The target is a DUF4136 domain-containing protein from unclassified Elusimicrobiota.

Target sequence: MLVGAIAHSGEWSVFEDAFIRFEYPKSWRAVGPLAGEELSKPGYIVLSPESGGLPGPMDIYLTHKATFDTDPNIREKISRDLTGYVKDGWRLLGSTEQMTVPGGRCTLYRVESKQNEACPSGDDPKALCHNLRIQTECSTDSARRVSVTMLLTPYPELGKPAEDTRKQLGIYERFIKSLSFK

Starting minibinder: MKKYLERALEVLRDEKNEEIYKEVMEKAKDEEGREKAKKILRDRFGPDDGDELFEFLLEELRRR

Computed backbone of the complex, before any changes:
């Protein structure tokens, strides 16, 4: 009884080390080689729902690089990503959005796929859905780069993400707004 | 410059990522499978980072 109260589904956990602070849902877990380590090292971490099993594309992937290991020009990186997405049949939804977080600046954008993904409902196993991806590129004041991506639950109607997809959007956006770089 | 890529490869070999690593390495063994392997990485890391990781993995395959 009391133990169940400490595993609240609506609560968020905080991760903080010498490089970064962020929040993520308490029911989610950090997976990957940097789980349990400082994110000051180059590499990546996956934030995955506990019930999601193995890491997949519908998890939050955060990649950390020092600028000497990557292209420092965020606009050119985003241009290369968008070129690749368009070649793969995705389209940009709206425009890129710029935001400031403590210790850095980020640019966020969304791409939507053609109707070529299996739908999550089981009513028609041949039904195809659209996919949505959010990607965020940050430059920190400490000359580092952070890339965050998440593929979201597919939905059947172009431009109208379903409830599950919108819930994932809310989680991703709250996560991104919680970022703080040191 | 290669510390990020070396760490990413080390990470992909981790138990939690083993299925991703195995699928990518198996598909990358021949020319026809390489685009599919690249897509697996692009789906998780985006086109730019995914392609960069893929090229790093190809260098690892050639060294084996």

All structures and effects described here were computed, with none measured by experiment.

## D14H and D43F

The first mutant combined D14H and D43F, and computed binding went up. The binder's loop residue Asp14 had no lasting contact, whereas histidine lay against the target's Val31, Gly32, Pro33, Tyr44 and Val46 and hydrogen-bonded to Val31's backbone. In helix 3, Phe43 gave up aspartate's salt bridge to the target's Arg133, kept the backbone hydrogen bond, and reached Trp90, Asn131 and Leu151. Both rings plausibly covered greasy surface as the binder repositioned. This became the current lead.

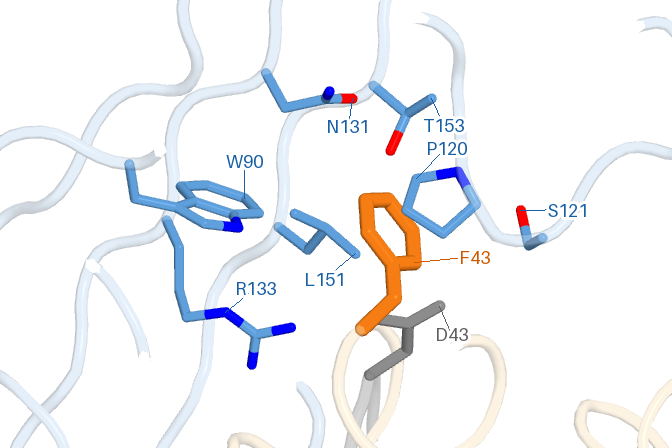
D43F near the target's Trp90, Arg133 and Leu151, with the old side chain gray, the new one orange and target residues blue. Here and below, any dashes link polar atoms that lie close in one sampled model; the description keeps to bonds found in a majority of the models.

## R7E and V11I

With R7E and V11I in helix 1, the predicted effect was positive. Arg7 had rested against the target's Gly43, while glutamate met Pro42. Ile11 kept valine's contact with the target's Tyr44, perhaps covering the ring better, though these contacts explain little. Both changes were carried forward.

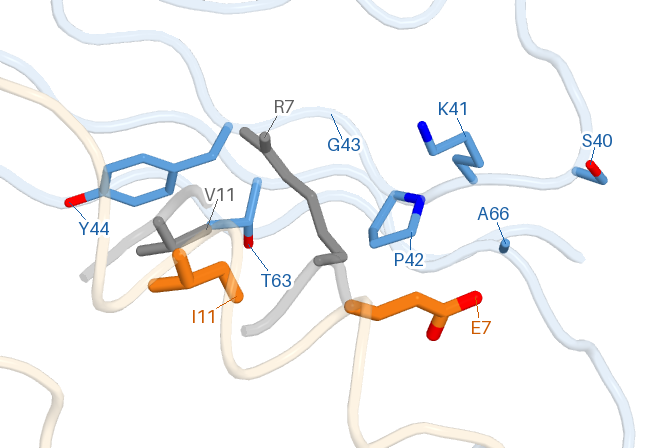
R7E and V11I near the target's Pro42, Gly43 and Tyr44.

## E10A and K16Y

The mutant carrying E10A and K16Y was predicted to bind more weakly than the current lead. The binder's Glu10 had only grazed the target's Pro42, but loop residue Lys16 had touched Val46, hydrogen-bonded to Ser48 and Leu54, and formed a salt bridge with Asp59. Neither replacement held a contact, and the binder moved. Losing lysine's reach and charge was the likelier cause.

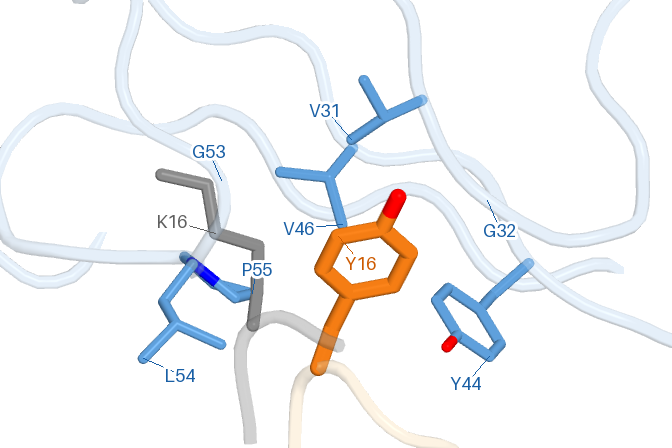
K16Y near the target's Val31, Val46 and Leu54.

## K16L and G46P

Computed binding went down sharply with K16L and G46P. Leucine lost all of Lys16's contacts, and the binder's His14 left the target's Val31 and Val46 as the pose changed. Pro46, just before helix 4, only brushed the target around Asp81 and Arg133. Its rigid ring may have distorted a turn suited to glycine.

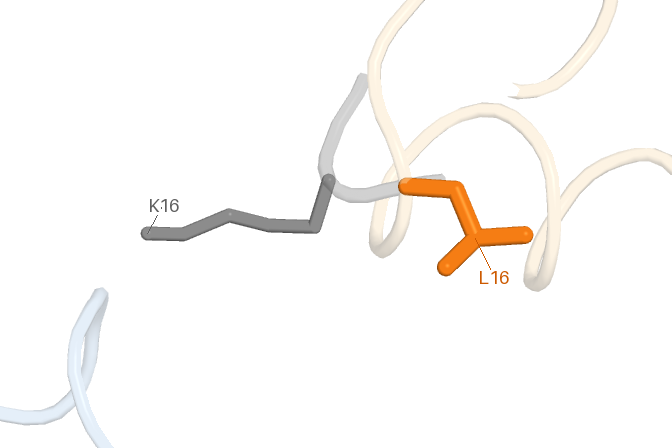
K16L, with the old binder laid onto the new pose and no target residue close enough to draw.

## H14N and F43G

Pairing H14N with F43G was computed to be very unfavorable. The binder's Asn14 lost histidine's hold around the target's Val31, while Gly43 kept the backbone bond to Arg133 but left Trp90 and Leu151. The binder settled differently, probably because both rings were gone.

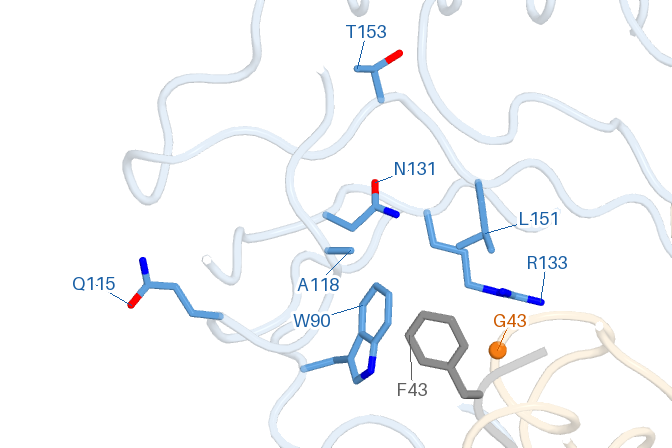
F43G near the target's Trp90, Arg133 and Leu151.

## D48Y and F56A

D48Y and F56A, both in helix 4, gave a mutant predicted to bind more tightly. Asp48 had formed a salt bridge with the target's Arg80 but sat near the like-charged Asp81. Tyrosine kept the backbone bond to Asp81 and lay along Pro72, Lys77 and Arg80, plausibly replacing repulsion with packing against their hydrocarbon portions. Position 56 had no steady target contact either way. This became the current lead.

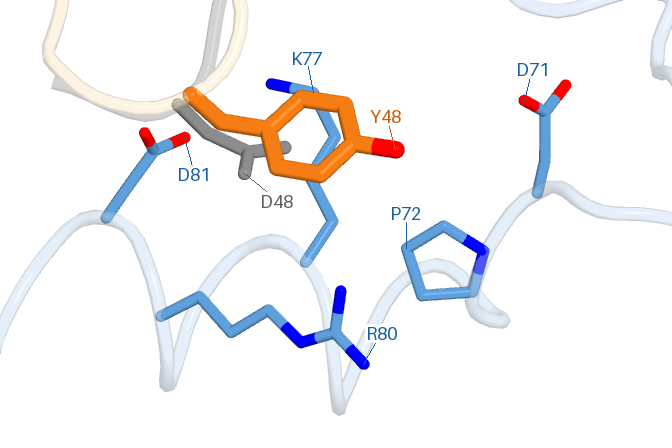
D48Y near the target's Pro72, Lys77, Arg80 and Asp81.

## R44D and F45Y

Next came R44D and F45Y, at the end of helix 3, and the predicted effect was strongly negative. The binder's Arg44 had leaned on the target's Tyr61 and bonded to Arg133 through its backbone, while Phe45 skimmed Tyr44 and Arg133. No reliable complex emerged, so any blame on the reversed charge or added hydroxyl is tentative.

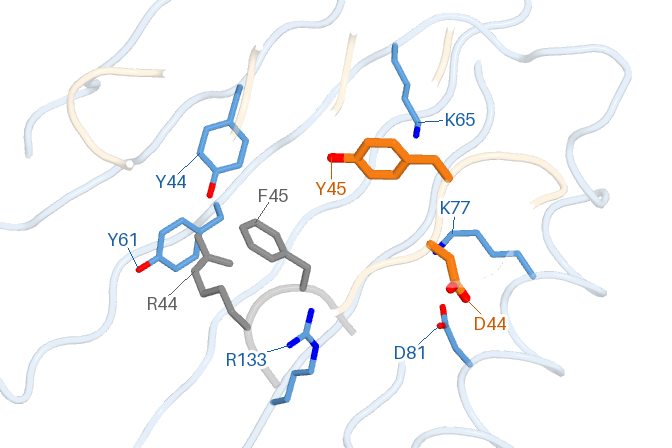
R44D and F45Y, laid onto the earlier pose, near the target's Tyr44, Tyr61 and Arg133.

## K39R and G46L

The K39R and G46L mutant was expected to be a much weaker binder, and its placement was uncertain. Lys39 in helix 3 had paired with the target's Glu117, which arginine could in principle also do. Leucine was more suspect, adding bulk where the binder's Gly46 lay close to the target's Tyr85 and Arg133.

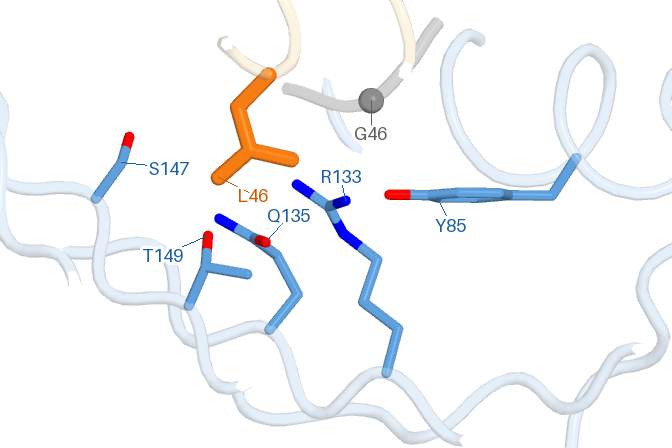
G46L, laid onto the earlier pose, near the target's Tyr85, Arg133 and Gln135.

## F45W and P47I

F45W with P47I sent computed binding far down, leaving no trustworthy pose. Pro47 had begun the binder's helix 4 against the target's Asp81, Gly84 and Tyr85. Isoleucine may have fitted that helical surface poorly, or tryptophan may have disturbed the binder's neighboring turn.

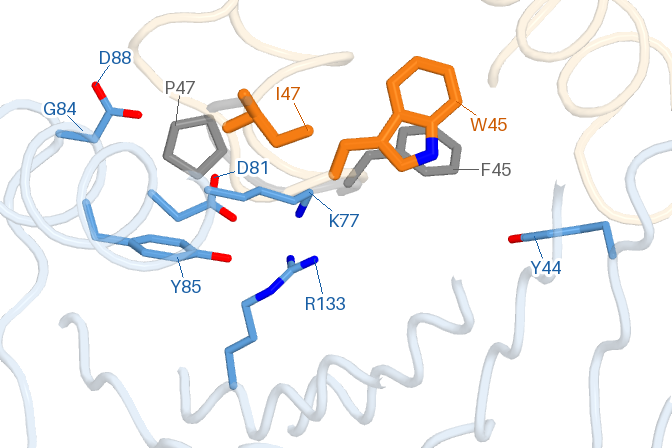
P47I and F45W, laid onto the earlier pose, near the target's Tyr44, Asp81 and Tyr85.

## I11E and R42D

For I11E and R42D, the prediction was strongly unfavorable, with no dependable binding arrangement. The binder's Ile11 had covered the target's Tyr44, and Arg42 had formed a salt bridge with Asp88. The new acids would presumably put charge on an aromatic surface and turn an attraction into repulsion.

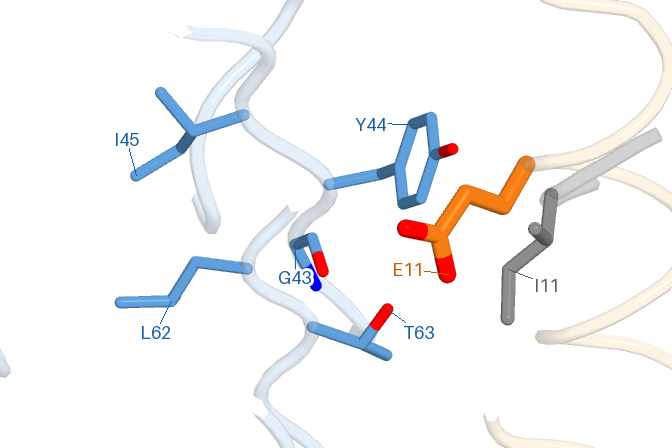
I11E, laid onto the earlier pose, near the target's Gly43, Tyr44 and Thr63.

## N17Q and F45L

A mutant with N17Q and F45L was predicted to bind far more weakly. Both binder positions touched the target only lightly: the loop's residue 17 moved from Tyr44 to Tyr61, and residue 45 from Tyr44 and Arg133 to Gln135. Binder residues 14 to 16 also lost contacts, suggesting that one or both original side chains helped set the orientation.

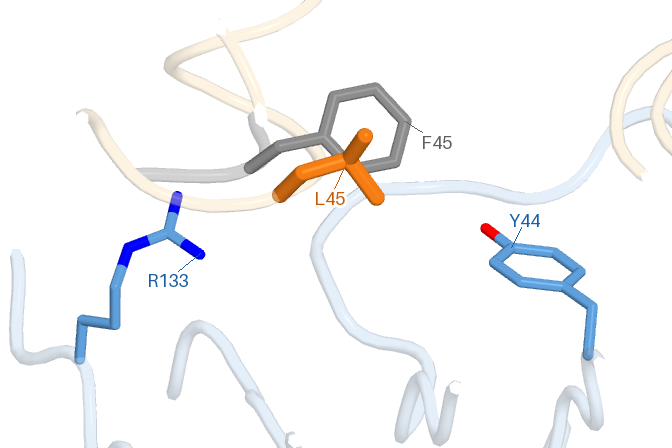
F45L near the target's Tyr44 and Arg133.

## P47W and D49Y

Introducing P47W and D49Y into helix 4 had a large negative predicted effect, and the complex could not be modelled with confidence. Tyrosine could not preserve Asp49's salt bridge to the target's Lys77, and tryptophan may have been too big for proline's seat against Gly84 and Tyr85.

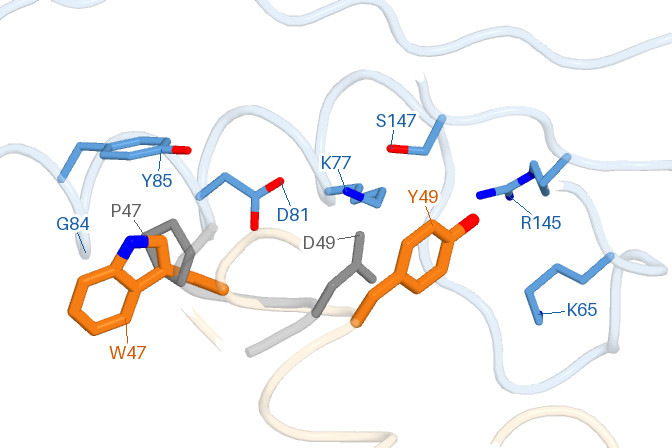
P47W and D49Y near the target's Lys77, Gly84 and Tyr85.

## E10I and H14A

With E10I and H14A, computed binding went down. The binder's Ile10 gained a contact with the target's Pro42, but Ala14 retained only Tyr44, losing Val31, Pro33 and Val46. A methyl group was apparently too small to span histidine's patch.

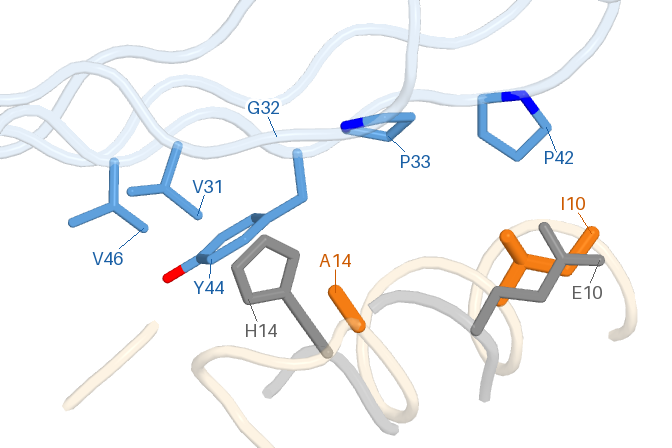
H14A and E10I near the target's Val31, Pro42 and Tyr44.

## E15D and F43M

E15D plus F43M was expected to make a far weaker binder. In the binder's loop, the shorter Asp15 no longer reached the target's Val31. Met43 kept Trp90 and the backbone bond to Arg133 but lost Asn116, Ala118, Asn131 and Leu151, hinting that a flexible hydrophobic chain could not replace a broad ring.

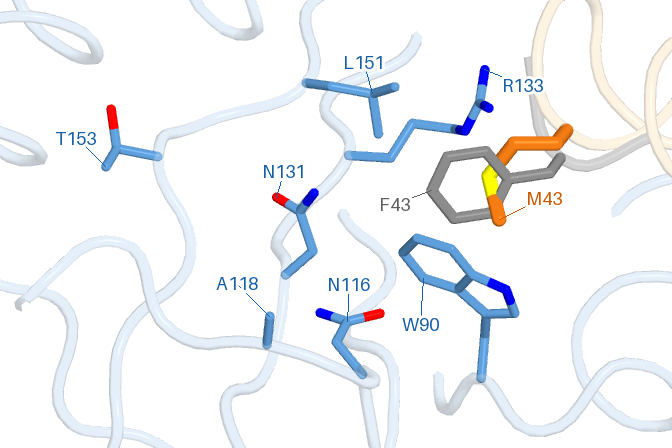
F43M near the target's Trp90, Asn131 and Leu151.

## F43N and R44L

Together, F43N and R44L were computed to be highly unfavorable. The binder's Asn43 retained only its backbone bond to the target's Arg133. Leu44 still touched Tyr61 but lost its own backbone bond to Arg133, and the binder shifted. Again, removing the ring at 43 probably contributed.

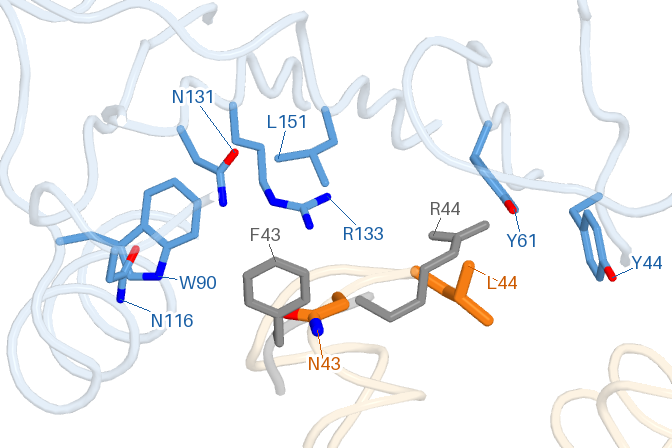
F43N and R44L near the target's Tyr61, Trp90 and Arg133.

## K3M and E10D

K3M and E10D, in helix 1, left computed binding essentially unchanged. Methionine lost Lys3's contact with the target's Phe68, and Asp10 just brushed Lys41, suggesting that these positions mattered little. The current lead stayed.

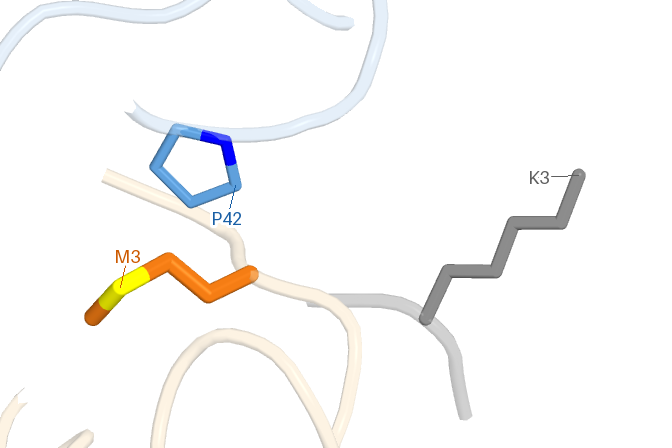
K3M near the target's Pro42, with the old binder laid onto the new pose.

## What this target wants

The best design carried R7E, V11I, D14H, D43F, D48Y and F56A. It had a confidently modelled interface and was predicted to bind far more tightly than the start.

Final sequence: MKKYLEEALEILRHEKNEEIYKEVMEKAKDEEGREKAKKILRFRFGPYDGDELFEALLEELRRR

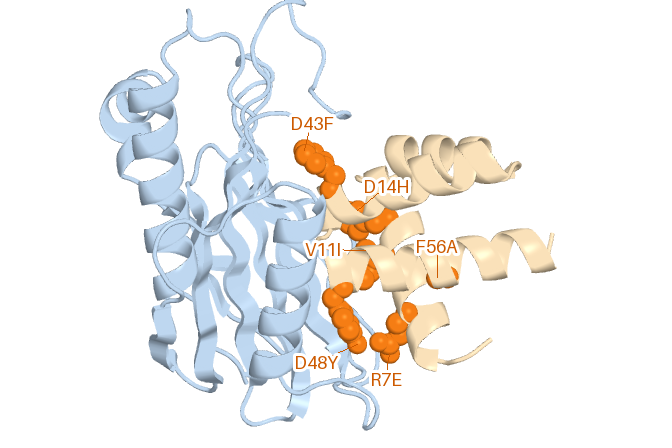
The final complex, with the target pale blue, the binder pale orange and side chains that differ from the start as orange spheres.

Since changes came in pairs, individual roles remain inferences. The predictions favor rings at three binder positions: His14 over the target's Val31, Pro33, Tyr44 and Val46; Phe43 against Trp90 and Leu151; and Tyr48 along Pro72, Lys77 and Arg80. Beside these, they favor a hydrophobic Ile11 and the long Glu15 and Lys16. They also support keeping the binder's Lys39, Arg42, Asp49 and Glu52 opposite the target's Glu117, Asp88, Lys77 and Lys65, respectively.

The models argue against shrinking residues 14 or 43, placing acids at 11 or 42, and disturbing the binder's Arg44, Phe45, Gly46 and Pro47. Every mutant that altered this turn lowered computed binding sharply, even where the original side chain made little contact with the target.